# Mutating an antibody Fv against ApaG

The target was Protein ApaG from Vibrio atlanticus.

Target sequence: MDISTPCIKCQVHSKYIEEQSEPSKNRYVFAYIITIKNLSKTTVQLMSRSWLITDSNGKQLTIEGDGVVGQQPVIEANDEYTYTSGTVIETPVGVMQGHYVMTDHKGIDFITEVDPFRLAIPNILN

Starting Fv, numbered sequentially along each chain: VH: QVQLVQSGAEVKKPGASVKVSCKAFGYTFTSYIMHWVRQAPGQGLEWVGWITPGDGKTNYAQKFQGRVTMTRDTSISTAYMELSRLRSDDTAVYYCARHDYDDLFFQIWGQGTMVTVSS VL: DIQMTQSPSSVSASVGDRVTIACRASESLDIFLNWYQQRPGKAPQLLIYASNNLMSGVPSRFSGSGSGTDFTLTINSLQPEDFATYYCQQLLGYPATFGGGTKLEIK

Predicted complex (target, then binder):
């Protein structure tokens, strides 16, 4: 009997939206596509999200709210949920990280961490 | 459960001002952007501006710059839009709409407030 | 500012018909074009976000497609409750902009 936290994997793709950005006004628009994969044997439900966005100046924005894109999806065993969202930062590079609060099939809350991912304009040199 | 409830209809004369309220329920008011959008009778939707209730920053469409003021009272989870020097072509339904910082759309809308400007 | 051009401005159709509404943006939106439905006397309601993602509770007869500057909303097998005005919209840049609307009327 496995009573451990359900196994959830998050995959993120981010993209710089050049035409809607204004670098001269410190406005850098990014979109990100997140796929949430339920690798466990039971159904889970996404309840809320928490994000920390840190730009290159160390300015931080915290985002918290119920669901994602106005939904609290139920993700069946071995299934996935994909959604698209976006954010604006004041520098050409930043880092986004956070977690989801989810419930398992017994109604017990658990945290799914999202590994830090980069928001960067193309061709950033080291 | 999450909802935006706006103040009632207003009738004003040209040159007056109007202040429309939008009260938020069921969510943390300061964690989301509040937009105002208007719609003249028989016409399309027109963006007026936004306020970030946490710090009170605003951004207004150029057409309304100098005539619109957006404010909020975080203690009662209420946003306000005041439009001054009213003209007959300001007659419209005024909506508030919530924008999650990480979304690219408006999911939650108020019911609208009809403002009629007539002499 | 990003200009949003909808066509047609109105459509007269019957229950059961298929209707297609177009939206063209003056600048690329990638996939980030939204569709709203507005019934008479009501606030707009989000139907589709990011070109083709249906909101929860939206009937499957609605679909969206497109990317870049050209986007389409399709309604298959119209129902009586679908007679409304439809708006495309972007929120990538400020000001947020809407298409001029497409009024769908019963024939």
């Amino acid at each position: 009997m496995d009573i451990s936290t359900p196994c959830i994997k998050c995959q993120v793709h981010s993209k710089y939206i050049e035409e809607q950005s204004e670098p001269s006004k410190n406005r850098y628009v990014f979109a990100y596509i997140i796929t949430i994969k339920n690798l466990s044997k039971t159904t889970v439900q996404l309840m809320s999200r928490s994000w920390l966005i840190t730009d290159s100046n160390g300015k931080q924005l915290t985002i918290e709210g119920d669901g994602v894109v106005g939904q609290q999806p139920v993700i069946e065993a071995n299934d996935e949920y994909t959604y698209t969202s976006g954010t604006v930062i004041e520098t050409p590079v930043g880092v986004m990280q956070g977690h989801y609060v989810m419930t398992d099939h017994k109604g017990i809350d658990f945290i799914t961490e999202v590994d830090p991912f980069r928001l960067a304009i193309p061709n950033i040199l080291n | 459960q999450v909802q935006l409830v706006q103040s009632g209809a207003e009738v004003k004369k040209p040159g007056a001002s109007v202040k429309v309220s939008c009260k938020a329920f069921g969510y943390t008011f300061t964690s989301y952007i509040m937009h105002w959008v208007r719609q003249a009778p028989g016409q399309g939707l027109e963006w007026v501006g936004w306020i970030t209730p946490g710090d009170g920053k605003t951004n207004y469409a150029q057409k309304f710059q100098g005539r619109v003021t957006m404010t909020r009272d975080t203690s009662i989870s209420t946003a306000y839009m005041e439009l001054s020097r009213l003209r007959s072509d300001d007659t419209a339904v005024y909506y508030c709409a919530r924008h999650d910082y990480d979304d690219l759309f408006f999911q939650i809308w108020g019911q609208g407030t009809m403002v009629t400007v007539s002499s | 500012d990003i200009q949003m051009t909808q066509s047609p401005s109105s459509v007269s159709a019957s229950v059961g018909d298929r209707v297609t509404i177009a939206c063209r943006a003056s600048e690329s939106l990638d996939i980030f074009l939204n569709w709203y439905q507005q019934r008479p006397g009501k606030a707009p309601q989000l139907l589709i976000y990011a070109s083709n993602n249906l909101m929860s509770g939206v009937p499957s007869r609605f679909s969206g497609s497109g990317s870049g500057t050209d986007f389409t909303l399709t309604i298959n097998s119209l129902q009586p409750e679908d007679f409304a005005t439809y708006y495309c919209q972007q929120l990538l840049g400020y000001p947020a902009t809407f298409g001029g609307g497409t009024k769908l009327e019963i024939k």

All structures and outcomes here were computed predictions, not assay measurements.

## Heavy-chain D103N

The heavy-chain D103N variant was predicted to bind about as well as the starting design, which remained the running best. The mutation removed a negative charge from CDR-H3, but neither version could be placed reliably on the target.

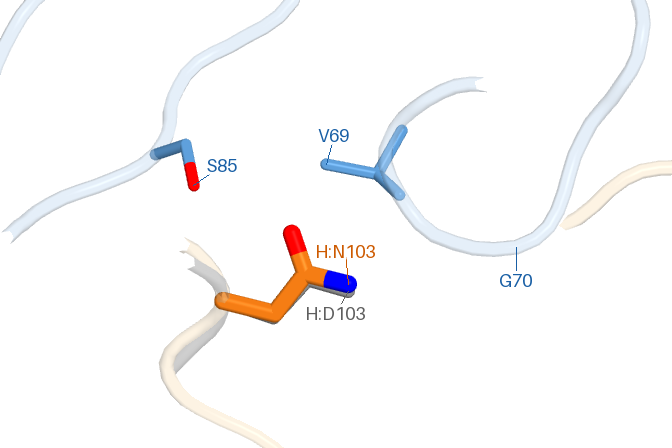
Heavy-chain D103N, with the old side chain gray, the new one orange, and target Val69, Gly70 and Ser85 blue. Here and below, any dashes link polar atoms that lie close in one sampled model; some don't hold up in repeat predictions, and the text doesn't count them.

## Heavy-chain Y101S and light-chain G93W

For heavy-chain Y101S with light-chain G93W, expected binding was weaker than the running best's. CDR-H3 lost an aromatic ring, while CDR-L3 traded flexible glycine for bulky tryptophan. No dependable structure showed which change mattered.

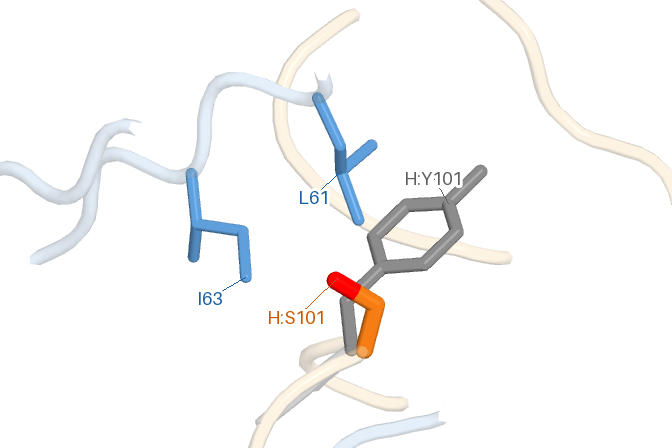
Heavy-chain Y101S with target Leu61 and Ile63.

## Light-chain L92I

With light-chain L92I, the modelled complex seemed more tightly bound, and this candidate became the running best. A well-defined binding arrangement emerged: Ile92 in CDR-L3 rested against target Ile17, Gln20 and Val29, with a backbone hydrogen bond to target Arg27. A hydrophobic side chain plausibly suited this partly nonpolar patch, though that did not explain isoleucine's advantage over leucine.

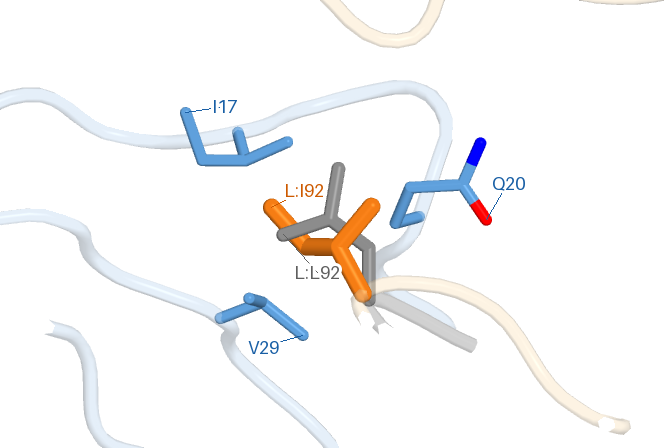
Light-chain L92I with target Ile17, Gln20 and Val29.

## Light-chain M55L

Grafting light-chain M55L onto the running best left its predicted grip essentially unchanged. Met55 in CDR-L2 had leaned on target Gln71, whereas the shorter leucine only grazed it and Val69. New hydrogen bonds from heavy-chain Tyr101 and Asp102 may have compensated. Methionine stayed.

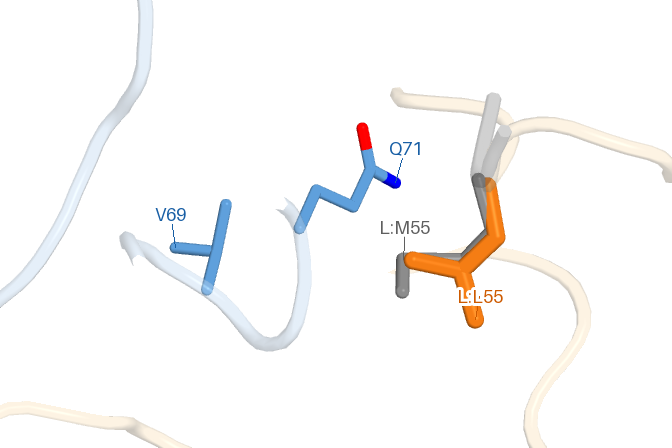
Light-chain M55L with target Val69 and Gln71.

## Heavy-chain T52D and D103T

The heavy-chain T52D and D103T variant was predicted to bind as well as the running best and was not kept. Position 52 in CDR-H2 made no lasting target contact either way. Asp103 had skimmed the surface, while Thr103 made a backbone hydrogen bond to target Ser85. Neighbouring heavy-chain Asp102 gained a backbone bond to target Tyr32 but lost one to Gly86, suggesting an even trade.

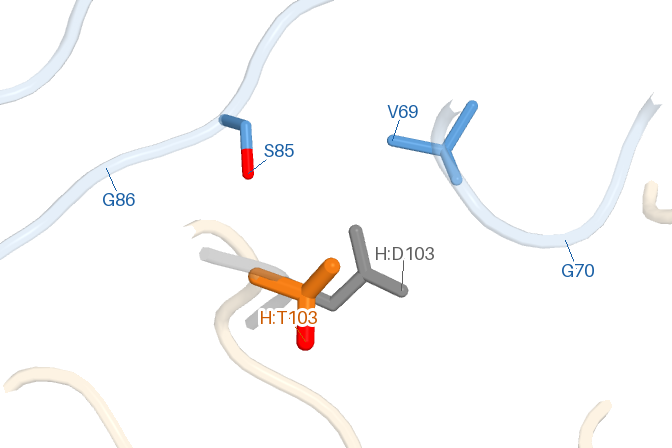
Heavy-chain D103T with target Val69, Gly70, Ser85 and Gly86.

## Light-chain E27Y

For light-chain E27Y, expected binding was weaker than the running best's. Glu27 in CDR-L1 had lain against target Glu19, so removing its like charge might have relieved repulsion. Instead the Fv's placement became uncertain, and the contacts did not explain why.

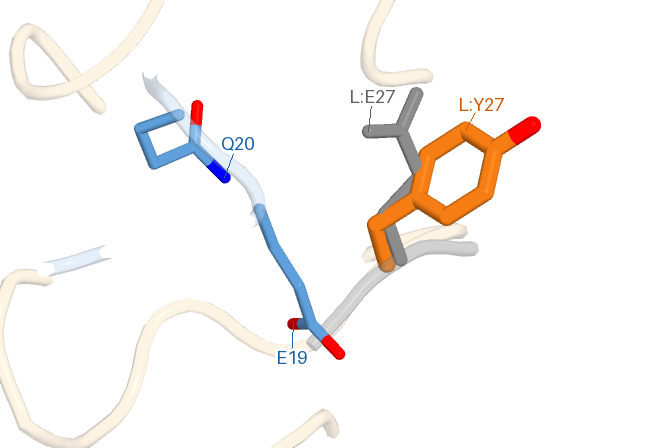
Light-chain E27Y with target Glu19 and Gln20.

## Heavy-chain D102E

With heavy-chain D102E, the modelled complex seemed more loosely bound. Asp102 in CDR-H3 had formed a salt bridge with target Arg49, packing with Ile63, and backbone hydrogen bonds to Ser85 and Gly86. Glutamate preserved the charge but gave no reliable arrangement, so its extra methylene probably disturbed a closely spaced network.

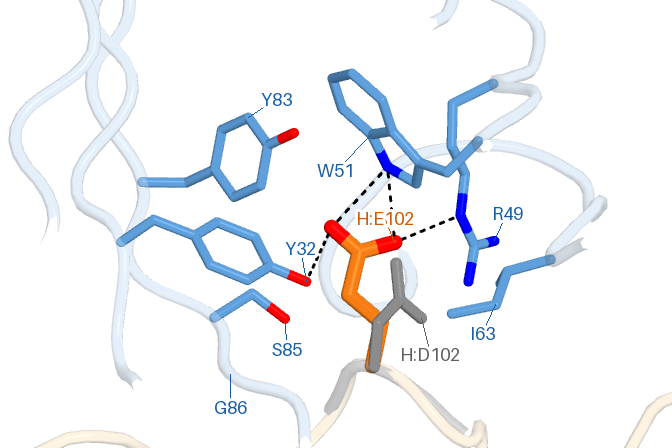
Heavy-chain D102E with target residues including Arg49, Ile63, Ser85 and Gly86.

## Heavy-chain L104N and F105L

Grafting heavy-chain L104N and F105L onto the running best loosened its predicted grip. In CDR-H3, Leu104 had covered target Gly86 and Phe105 had met target Val69. The candidate could not be placed with confidence. Reduced nonpolar contact was a likely cause, though neither mutation could be singled out.

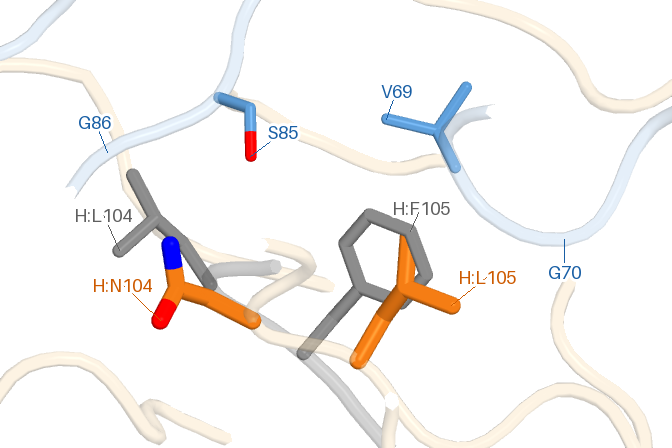
Heavy-chain L104N and F105L with target Val69, Gly70, Ser85 and Gly86.

## Heavy-chain D103Q and light-chain F32L

The variant with heavy-chain D103Q and light-chain F32L was predicted to bind about as well as the running best and was set aside. Heavy-chain Asp103 had made only glancing contacts, while Phe32 in CDR-L1 had sat against target Ile17, Ala31 and Thr84. The new arrangement was too uncertain to explain the tie.

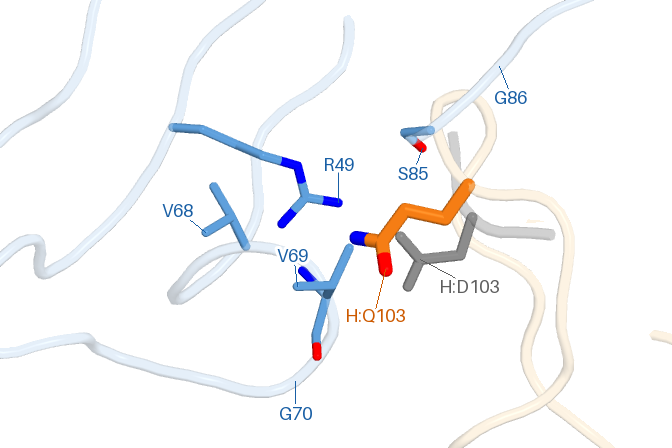
Heavy-chain D103Q with target residues including Val69, Gly70 and Ser85.

## Heavy-chain L104F

For heavy-chain L104F, expected binding was far stronger than the running best's, and the mutation was carried forward. Both side chains lay over target Gly86. Glycine leaves a strand's backbone exposed, and a flat ring probably covered it better than branched leucine. Heavy-chain Gln107 also gained a hydrogen bond to the backbone of target Gly70, and light-chain Asp30 reached target Ile17.

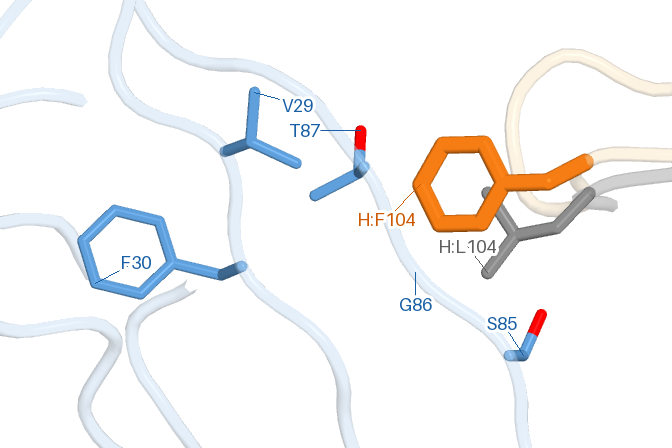
Heavy-chain L104F with target residues including Val29, Gly86 and Thr87.

## Heavy-chain S31R and D103T

With heavy-chain S31R and D103T, the modelled complex seemed slightly more tightly bound, and both were kept. In CDR-H1, Ser31 had brushed target Glu64, and Arg31 brushed Thr62 as well. Thr103 gave up aspartate's packing with target Val69 and hydrogen bond to Ser85. Elsewhere, hydrogen bonds appeared from heavy-chain Tyr32 to target Glu64 and from light-chain Leu54 to target Gln71, so the small gain may have been indirect.

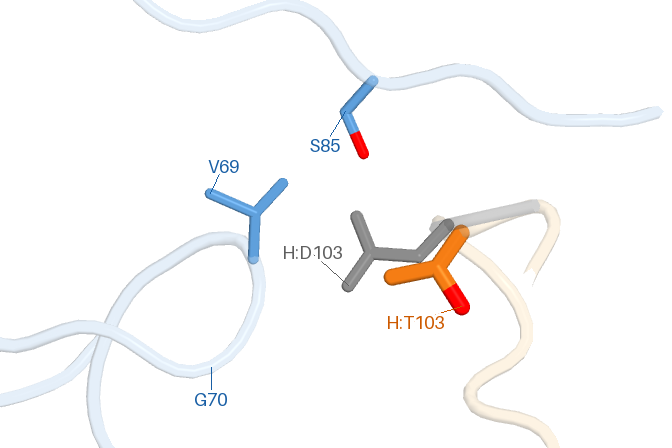
Heavy-chain D103T with target Val69, Gly70 and Ser85.

## Light-chain E27H

Grafting light-chain E27H onto the running best left its predicted grip about the same, so glutamate stayed. Glu27 had by then been hydrogen-bonded to target Gln20, whereas histidine only grazed Glu19 and Gln20. That bond appeared dispensable, although tyrosine had fared poorly here earlier.

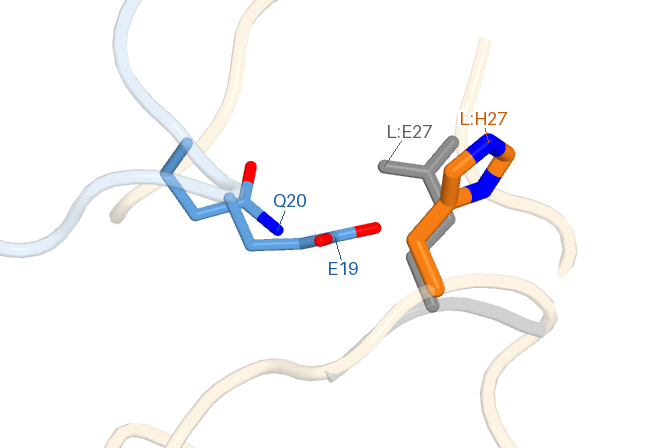
Light-chain E27H with target Glu19 and Gln20.

## Light-chain F32L

The light-chain F32L variant was predicted to bind as well as the running best and was not adopted. Phenylalanine had contacted target Ala31 and Thr84; leucine contacted Ile17 and Ala31. A smaller hydrophobic side chain apparently sufficed on this patch.

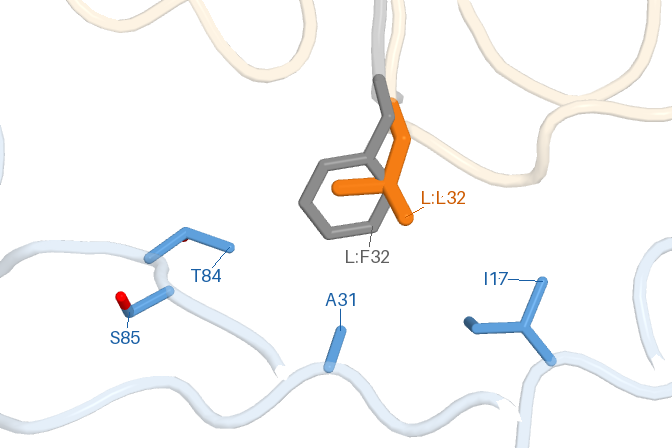
Light-chain F32L with target Ile17, Ala31, Thr84 and Ser85.

## Light-chain D30W

For light-chain D30W, expected binding was slightly stronger, making this candidate the running best. Asp30 in CDR-L1 had formed a salt bridge with target Lys15 and touched Ile17. Tryptophan spread across target Lys15, Ile17, Ala31 and Thr84. Its broader nonpolar contact probably just outweighed the lost charge pair.

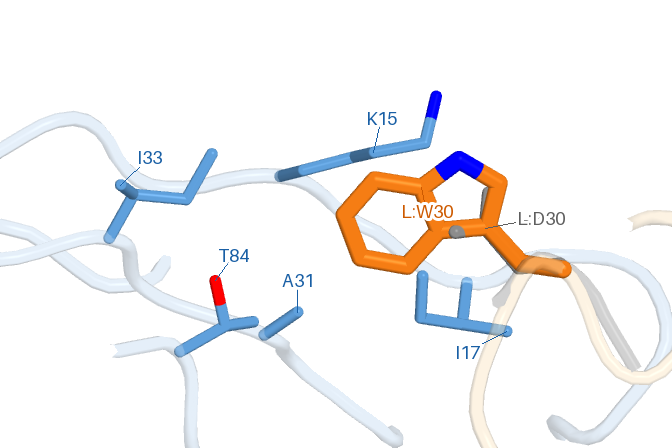
Light-chain D30W with target Lys15, Ile17, Ala31, Ile33 and Thr84.

## Heavy-chain D102S and light-chain Y94E

With heavy-chain D102S and light-chain Y94E, the modelled complex seemed more loosely bound. Ser102 still met target Ile63, but replaced the salt bridge to Arg49 with a hydrogen bond and lost the bond to Trp51. In CDR-L3, Glu94 kept tyrosine's contact with target Arg27 and added a salt bridge there. The losses at heavy-chain 102 plausibly dominated, though neither mutation was tested alone.

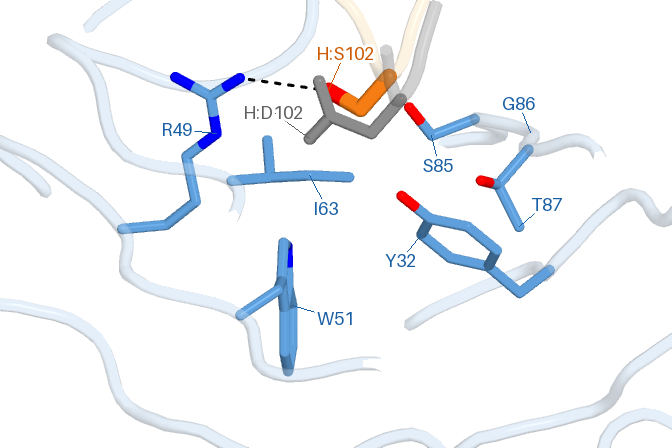
Heavy-chain D102S with target residues including Arg49, Trp51 and Ile63.

## Heavy-chain R31G and light-chain I92L

Grafting heavy-chain R31G and light-chain I92L onto the running best left its predicted grip about the same, and neither was kept. Gly31 lost arginine's contact with target Thr62. Leu92 lost target Ile17 but held Gln20, Val29 and the backbone bond to Arg27. Isoleucine's earlier advantage may have mattered less once other contacts had developed.

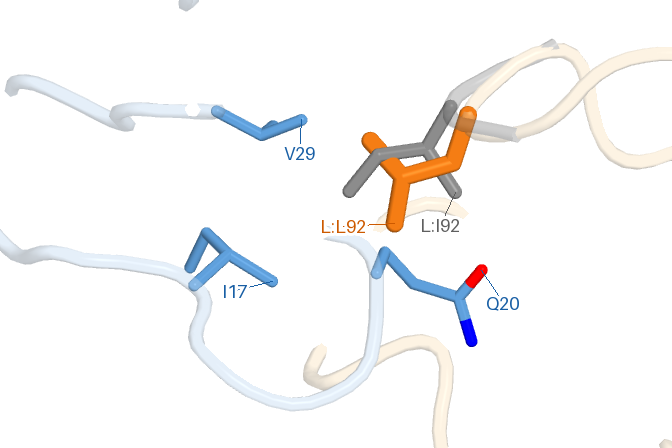
Light-chain I92L with target Ile17, Gln20 and Val29.

## Heavy-chain D100A and light-chain Y49D

The variant with heavy-chain D100A and light-chain Y49D was predicted to bind more tightly than the running best and replaced it. Ala100 in CDR-H3 gave up a salt bridge with target Arg49, and framework Asp49 retained little of tyrosine's contact with target Val69. However, heavy-chain Asp102 gained packing with target Trp51, and light-chain Asn53 gained hydrogen bonds to target Gln71 and the Val69 backbone. The smaller side chains may have let their neighbours settle closer, but their separate contributions were unresolved.

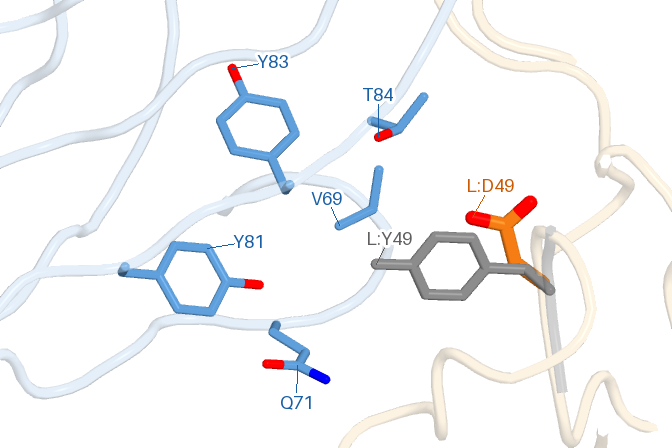
Light-chain Y49D with target residues including Val69, Gln71 and Thr84.

## The resulting design and what ApaG favored

That candidate was the best overall, with predicted binding far stronger than the starting design's. It carried heavy-chain S31R, D100A, D103T and L104F, and light-chain D30W, Y49D and L92I.

Final sequence: VH: QVQLVQSGAEVKKPGASVKVSCKAFGYTFTRYIMHWVRQAPGQGLEWVGWITPGDGKTNYAQKFQGRVTMTRDTSISTAYMELSRLRSDDTAVYYCARHAYDTFFFQIWGQGTMVTVSS VL: DIQMTQSPSSVSASVGDRVTIACRASESLWIFLNWYQQRPGKAPQLLIDASNNLMSGVPSRFSGSGSGTDFTLTINSLQPEDFATYYCQQLIGYPATFGGGTKLEIK

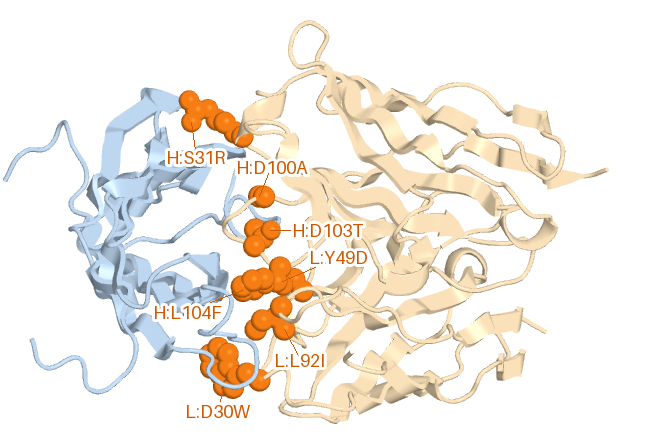
The final complex, with the target pale blue, the binder pale orange, and side chains that differ from the start as orange spheres.

The predictions favored a CDR-H3 lying along target Ser85 to Val88, held by backbone hydrogen bonds. On the heavy chain, they favored a short acidic side chain at 102 for target Arg49 and Trp51, and an aromatic ring at 104 over target Gly86. Heavy-chain Tyr101 covered target Leu61 and Ile63, while Phe105 met target Val69.

On the light chain, they favored hydrophobic cover for target Ile17, Val29, Ala31 and Thr84: tryptophan at 30, phenylalanine or leucine at 32, and isoleucine at 92, where leucine was later tolerated. CDR-L2 added hydrogen bonds to the target loop from Val69 to Gln71.

They argued against lengthening heavy-chain Asp102 or placing tyrosine at light-chain 27 and, from paired mutations only, against small polar residues at heavy-chain 101, 102 or 104. Salt bridges were not all worth preserving: those at light-chain 30 and heavy-chain 100 disappeared in candidates predicted to bind more tightly.